# Shaping a minibinder for a plant DUF952 protein

The binder covers a mixed surface of helices, strands and loops on its target, a DUF952 domain-containing protein from flowering plants (Mesangiospermae). Charged, polar and hydrophobic side chains all lie within this patch.

Target sequence: MEEASETKKKAKWVYRISAQAEWEELQHKGFTHGGDLDRTTGCIHLSDLDQVKMTLATFFAGREDLYLLQIDAAKLGEGLVYESADGTNYFPHFYGPEKSFVPLQLDTVVKAEKVDLIDGNFNLPTHTPEATTTTTTNARGRISV

The starting design is a helical minibinder of 63 residues: QNLLYSPEELARMIREIGGAEPGSEEWNRLREKYRPAIDEFKELFRNGPKSAANVRAIMRAAQ

Predicted starting complex, target first:
């Protein structure tokens, strides 16, 4: 079995698929407790870059009010916890001390981009996974979901 | 997946908790009221793709 207890993800970025109202709240207040899912489960749910397309298709199908927030993983510190129910797919979650529920802070967001729904498909920016996410491709990529 | 709670019950839980200010007395009361249902819902979410259809149905009903 794999390294569930010793997984050392070194991603510099994690991503929040945010409703527009949540993103507006975050900008206005400087923090957000996320949406209904986060408040019910008691943590902020995040994604690695390669999980974003699947997450959009799985949990956000048909939504036209979404933003993709790029989050500085280092600023989440030890609050960033990767969890999996089946031991194979690990998703980042953000907790406070003792797995308390704490809000996501605006100063962790390094970039925000609107997620377009074009002909029933989410259109996400194309970018280089290995590089830091300081560069976005010059043209929006189309992705299938 | 054998749920102890109906999708409608879980959807109601989500709507009620989501409508309360996090950290408020009402939010805390609701999370205590729904503690077993929250635990069941968290198990579904942690199962990821295997439970995705169930999670989507619950979230849709909660709207």
């Amino acid at each position: 079995m794999e390294e569930a207890s010793e997984t050392k993800k070194k991603a510099k970025w994690v991503y929040r698929i945010s409703a527009q109202a949540e993103w507006e709240e975050l900008q206005h207040k400087g923090f957000t407790h996320g949406g209904d899912l986060d408040r019910t489960t008691g943590c902020i749910h995040l994604s690695d870059l390669d999980q974003v397309k699947m997450t959009l298709a799985t949990f956000f199908a048909g939504r036209e009010d979404l933003y993709l927030l790029q989050i500085d993983a280092a600023k989440l510190g030890e609050g960033l916890v990767y969890e999996s129910a089946d031991g194979t797919n690990y998703f980042p979650h953000f907790y406070g001390p003792e797995k308390s529920f704490v809000p996501l802070q605006l100063d962790t967001v390094v970039k925000a981009e609107k997620v377009d729904l074009i002909d029933g498909n989410f259109n996400l920016p194309t970018h280089t996974p290995e590089a830091t996410t300081t560069t976005t491709t010059n043209a929006r990529g189309r992705i299938s979901v | 997946q054998n749920l102890l709670y109906s999708p409608e019950e879980l959807a109601r839980m989500i709507r009620e908790i989501g409508g309360a200010e996090p950290g408020s007395e009402e939010w805390n009361r609701l999370r205590e009221k729904y503690r077993p249902a929250i635990d069941e819902f968290k198990e579904l979410f942690r199962n990821g793709p295997k439970s995705a259809a169930n999670v989507r149905a619950i979230m849709r009903a909660a709207q």

Every structure and binding effect described here is computed, and none is measured. Each step makes mutations in the best binder so far, called the current lead, and only a variant that outscores it is carried forward.

## The first two helices and their neighbours

Step 1. What does I17V do in the binder's first helix?

Result: The variant scores level with the starting design, which remains the current lead. Ile17 rests against target Thr40, whereas the shorter valine only grazes Thr40 and Arg39. Binder Ala52 meets target Thr58 elsewhere, with no net benefit.

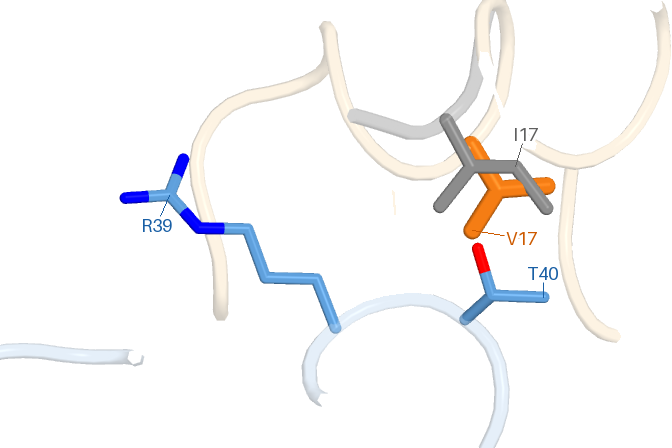
I17V beside target Arg39 and Thr40, with the old side chain gray, the new one orange and target residues blue. Dashes in these pictures mark polar contacts in a single prediction; the discussion ignores those that don't recur across predictions.

Step 2. How does N28R, in the second helix, fare?

Result: Predicted binding is about the same, and Asn28 stays. Neither side chain makes a lasting contact with the target, so the added charge seems to have no partner.

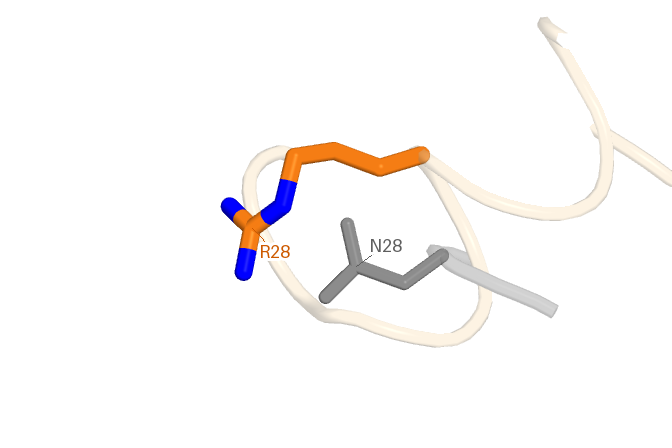
N28R, with no target residue near enough to be drawn.

Step 3. What happens with K42Y in the second helix and V55F in the third?

Result: The pair scores below the current lead and is dropped. Position 42 moves from target Thr41 to Ala85, while position 55 stays against target Phe59. Binder Arg46 and Met59 gain contacts, but Pro22 leaves target Arg39. The new rings may fit awkwardly, though neither can be blamed individually.

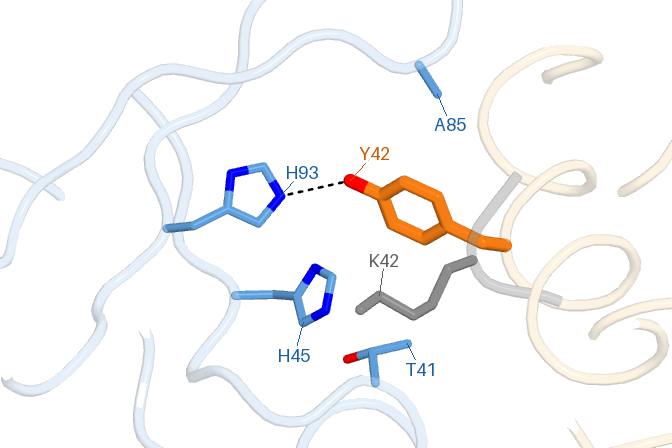
K42Y among target Thr41, His45, Ala85 and His93.

Step 4. What follows from G18R in the first helix?

Result: This is a better predicted binder and becomes the current lead. Glycine only skims target Asp36 and Arg39, while arginine reaches Asp36 and forms a salt bridge. Pairing these opposite charges probably explains the gain.

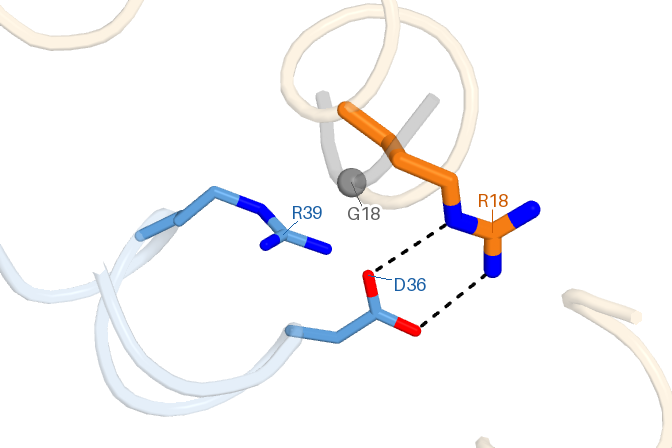
G18R next to target Asp36 and Arg39.

## Around target Thr58 and Phe59

Step 5. How do P49A and R56K, both in the third helix, compare?

Result: They score about even with the current lead and are not kept. Pro49 brushes target Met54 and Thr58, and alanine brushes only Thr58. Lysine loses the hydrogen bond from Arg56 to the target's Thr58 backbone, which suggests that this bond contributes little.

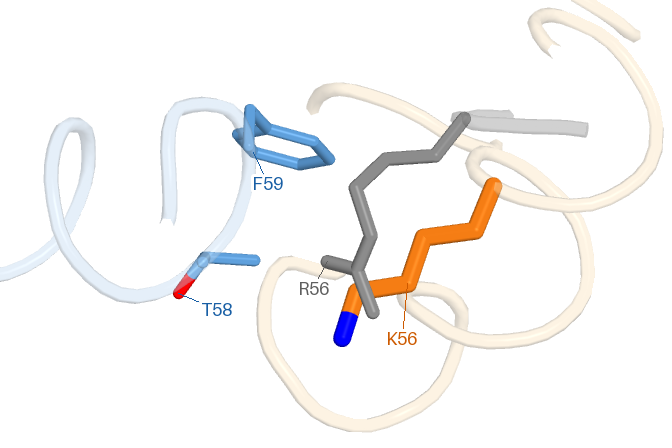
R56K near target Thr58 and Phe59.

Step 6. What does F45I do in the second helix?

Result: It scores above the current lead and is carried forward. Phenylalanine lies against target Leu37 and Phe59, and isoleucine keeps only Leu37, while binder Pro49 now settles on target Met54. A smaller hydrophobic side chain may let the neighbouring helix sit more comfortably.

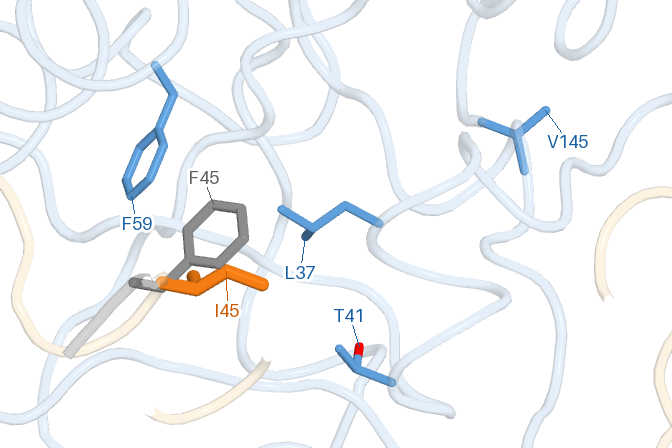
F45I with target Leu37, Thr41, Phe59 and Val145.

## Around the target helix from Asp36 to Thr41

Step 7. What about P22Q, in the loop after the first helix?

Result: The variant is a far poorer predicted binder, so Pro22 stays. Proline nestles against target His33 and Phe101. Glutamine keeps both contacts and adds hydrogen bonds to target His33 and Arg39, and the binder backbone also gains bonds to Arg39. These contacts do not explain the loss, although proline's rigid ring may help hold the loop in shape.

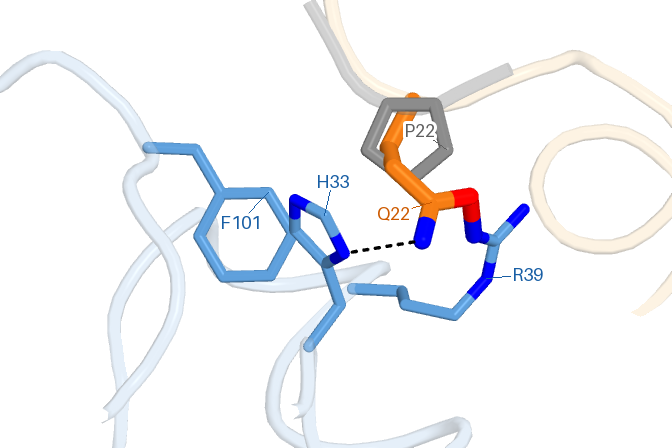
P22Q beside target His33, Arg39 and Phe101.

Step 8. How does the binder respond to F41L in the second helix with V55I in the third?

Result: Together they make a better predicted binder, and both join the current lead. Phe41 contacts only target Thr40 at this stage, whereas leucine fits against Leu37, Thr40 and Thr41. Isoleucine keeps valine's contact with target Phe59, and binder Arg56 loses its bond to target Thr58. Closer hydrophobic fit is a plausible cause, but either mutation could supply it.

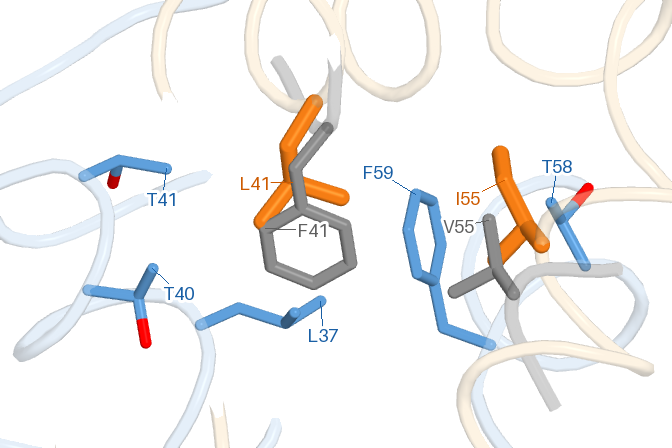
F41L and V55I with target Leu37, Thr40, Thr41, Thr58 and Phe59.

Step 9. What comes of I14H in the first helix and W27M in the second?

Result: The design scores far below the current lead and is set aside. Histidine keeps Ile14's contact with target Asp36, adds Leu37 and hydrogen bonds to Thr40. Methionine touches target Arg39 but loses tryptophan's bond to that residue's backbone and its contact with Phe101.

Nearby, binder Pro22 also leaves Phe101, Met13 leaves Thr40, and Arg31 trades its bond to the Thr40 backbone for one to Arg39. This wider rearrangement may matter more than any single contact.

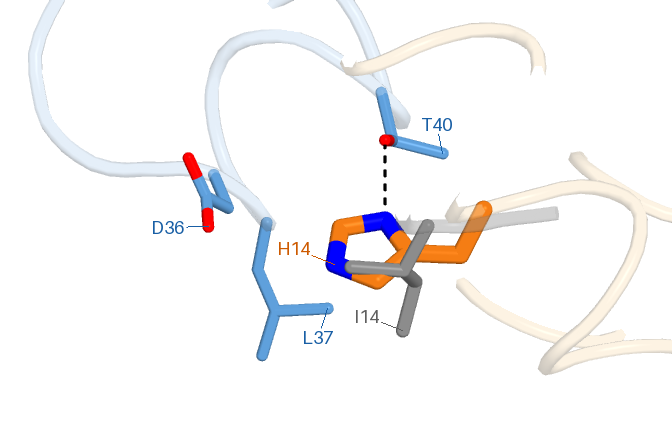
I14H near target Asp36, Leu37 and Thr40.

Step 10. What does R18L change in the first helix?

Result: Leucine gives a poorer predicted binder, and Arg18 is retained. It lies against target Asp36 and Arg39 but cannot form arginine's salt bridge to Asp36. With glycine also trailing arginine, this suggests that filling the space is not enough and that charge matters.

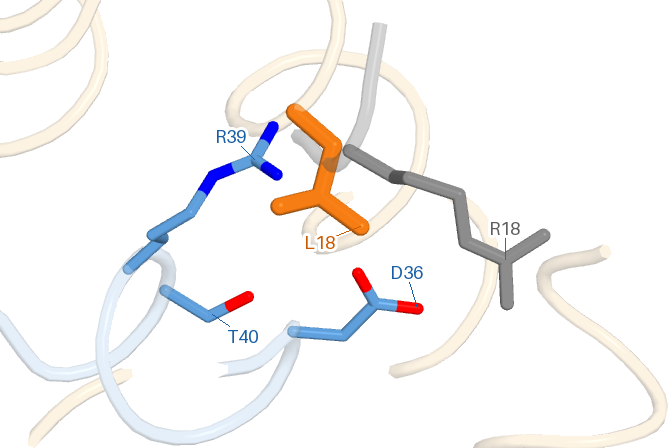
R18L beside target Asp36, Arg39 and Thr40.

Step 11. How do I17W in the first helix and R31H in the second fare?

Result: This pair scores far below the current lead, and neither is kept. Tryptophan preserves Ile17's contact with target Thr40 and adds a bond to the Arg39 backbone. Arg31 hydrogen bonds to the target backbone at Thr40 and Thr41, which the shorter histidine scarcely reaches. Losing those bonds is a likely cause, though tryptophan's bulk may contribute.

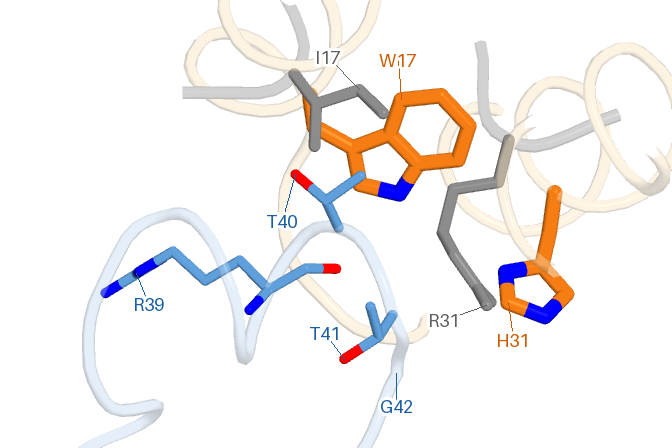
R31H and I17W around target Arg39, Thr40, Thr41 and Gly42.

## The target's strands and the Met54 region

Step 12. What is the effect of R46L in the second helix with A53R in the third?

Result: The variant scores above the current lead and replaces it. Arg46 lies along target Glu83, Ser84 and Ala85, forming a salt bridge with Glu83. Leucine keeps Ala85 and meets the rings of target Phe91 and His93, which suit a nonpolar side chain. Binder Lys42 takes over the salt bridge and also hydrogen bonds to target Tyr95.

Position 53 has no stable target contact before or after. The contacts therefore point toward Leu46, but its effect is not isolated.

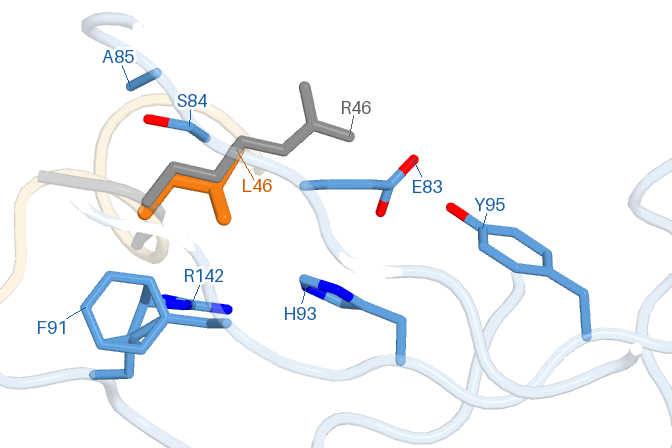
R46L among target Glu83, Ser84, Ala85, Phe91, His93 and Tyr95.

Step 13. What happens when R18K in the first helix accompanies P49F in the third?

Result: A far poorer predicted binder emerges, and the current lead stands. Lysine still forms a salt bridge with target Asp36, and phenylalanine, like proline, contacts target Met54. The contacts leave the drop unexplained. Lysine's shorter reach or the loss of proline at the start of a helix could be responsible.

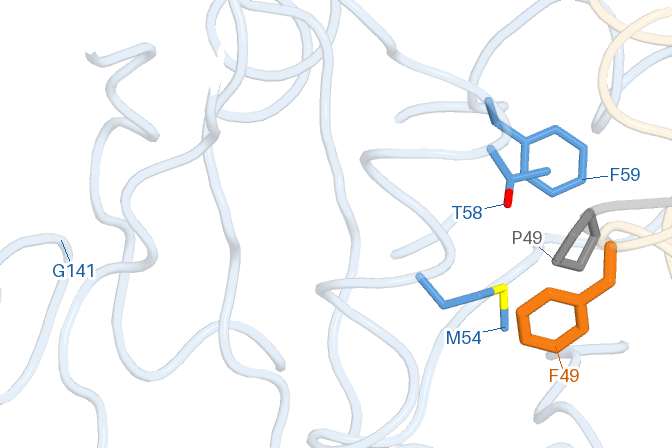
P49F near target Met54, Thr58, Phe59 and Gly141.

## Binder loops and the Arg39 and Thr40 region

Step 14. How does W27F in the second helix combine with G48N in the following loop?

Result: The design scores much like the current lead and is not adopted. Phenylalanine loses tryptophan's bond to the target's Arg39 backbone but rests on Arg39 and Phe101. Asparagine, where glycine has no lasting contact, bonds to target Thr58 and touches Phe59. The mutations may both be neutral, or they may offset each other.

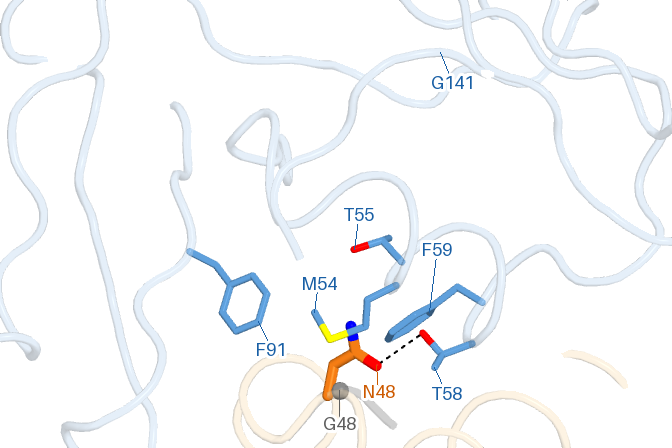
G48N with target Met54, Thr55, Thr58, Phe59 and Phe91.

Step 15. What does Y5F do in the binder's opening loop?

Result: Predicted binding is essentially unchanged, so Tyr5 stays. Neither ring engages the target consistently, which probably makes the hydroxyl irrelevant to the interface.

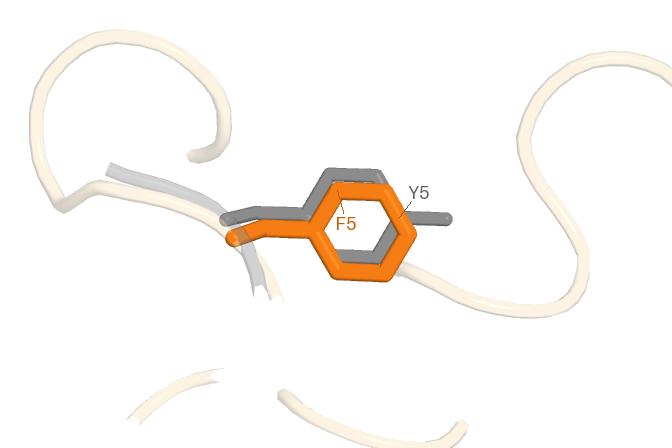
Y5F, with no target residue close enough to be shown.

Step 16. What about I17V in the first helix together with I38V in the second?

Result: The pair scores on a par with the current lead, which keeps its isoleucines. Both positions contact target Thr40 before and after, so valine appears large enough for either.

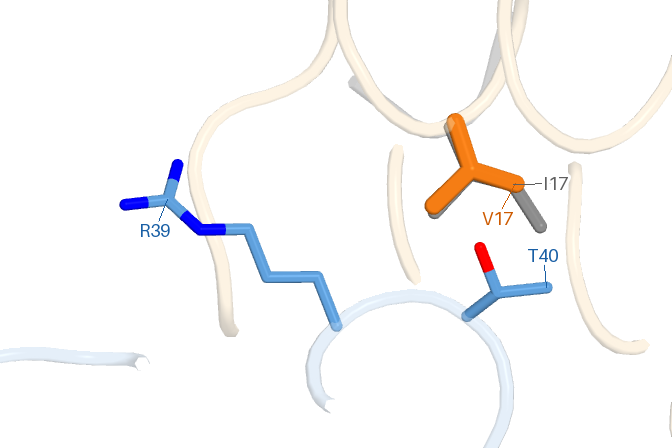
I17V next to target Arg39 and Thr40.

## The whole interface

The best design is the one from step 12, carrying G18R, F41L, F45I, R46L, A53R and V55I. It is a far better predicted binder than the start, and its interface is modelled with confidence.

Final sequence: QNLLYSPEELARMIREIRGAEPGSEEWNRLREKYRPAIDELKELILNGPKSARNIRAIMRAAQ

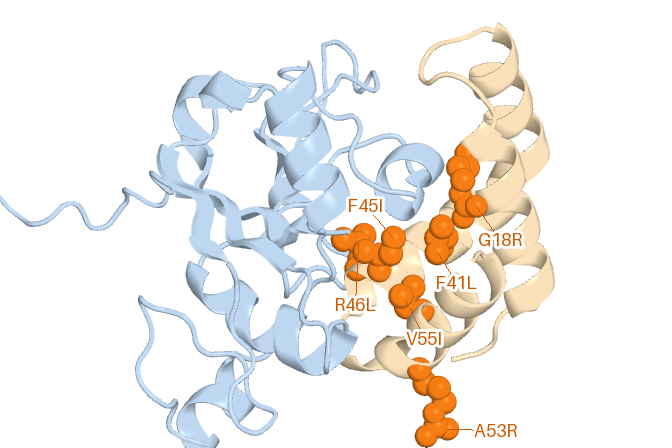
The final complex, with the target pale blue, the binder pale orange and side chains that differ from the start as orange spheres.

The predictions favor medium-sized aliphatic side chains along the binder's second and third helices. Leu41 and Ile45 cover target Leu37, Ile55 meets target Phe59, and Leu46 lies on target Ala85, Phe91 and His93. Of these, only Ile45 is tested alone. Around target Thr40, binder positions 17 and 38 accept isoleucine or valine.

They also favor positive side chains with definite partners: Arg18 for target Asp36 and, less directly supported, Arg31 for the target backbone at Thr40 and Thr41, and Lys42 for target Glu83 and Tyr95. Beside target Phe101, the preference is for proline at binder position 22 and probably an aromatic ring at 27.

The clearest mutations to avoid are R18L and P22Q. Introducing large rings at binder positions 17, 42, 49 or 55 also calls for caution, as does histidine at 14 or 31, although each appears only within a pair that scores lower. Extra hydrogen bonds alone do not ensure a better predicted binder for this surface.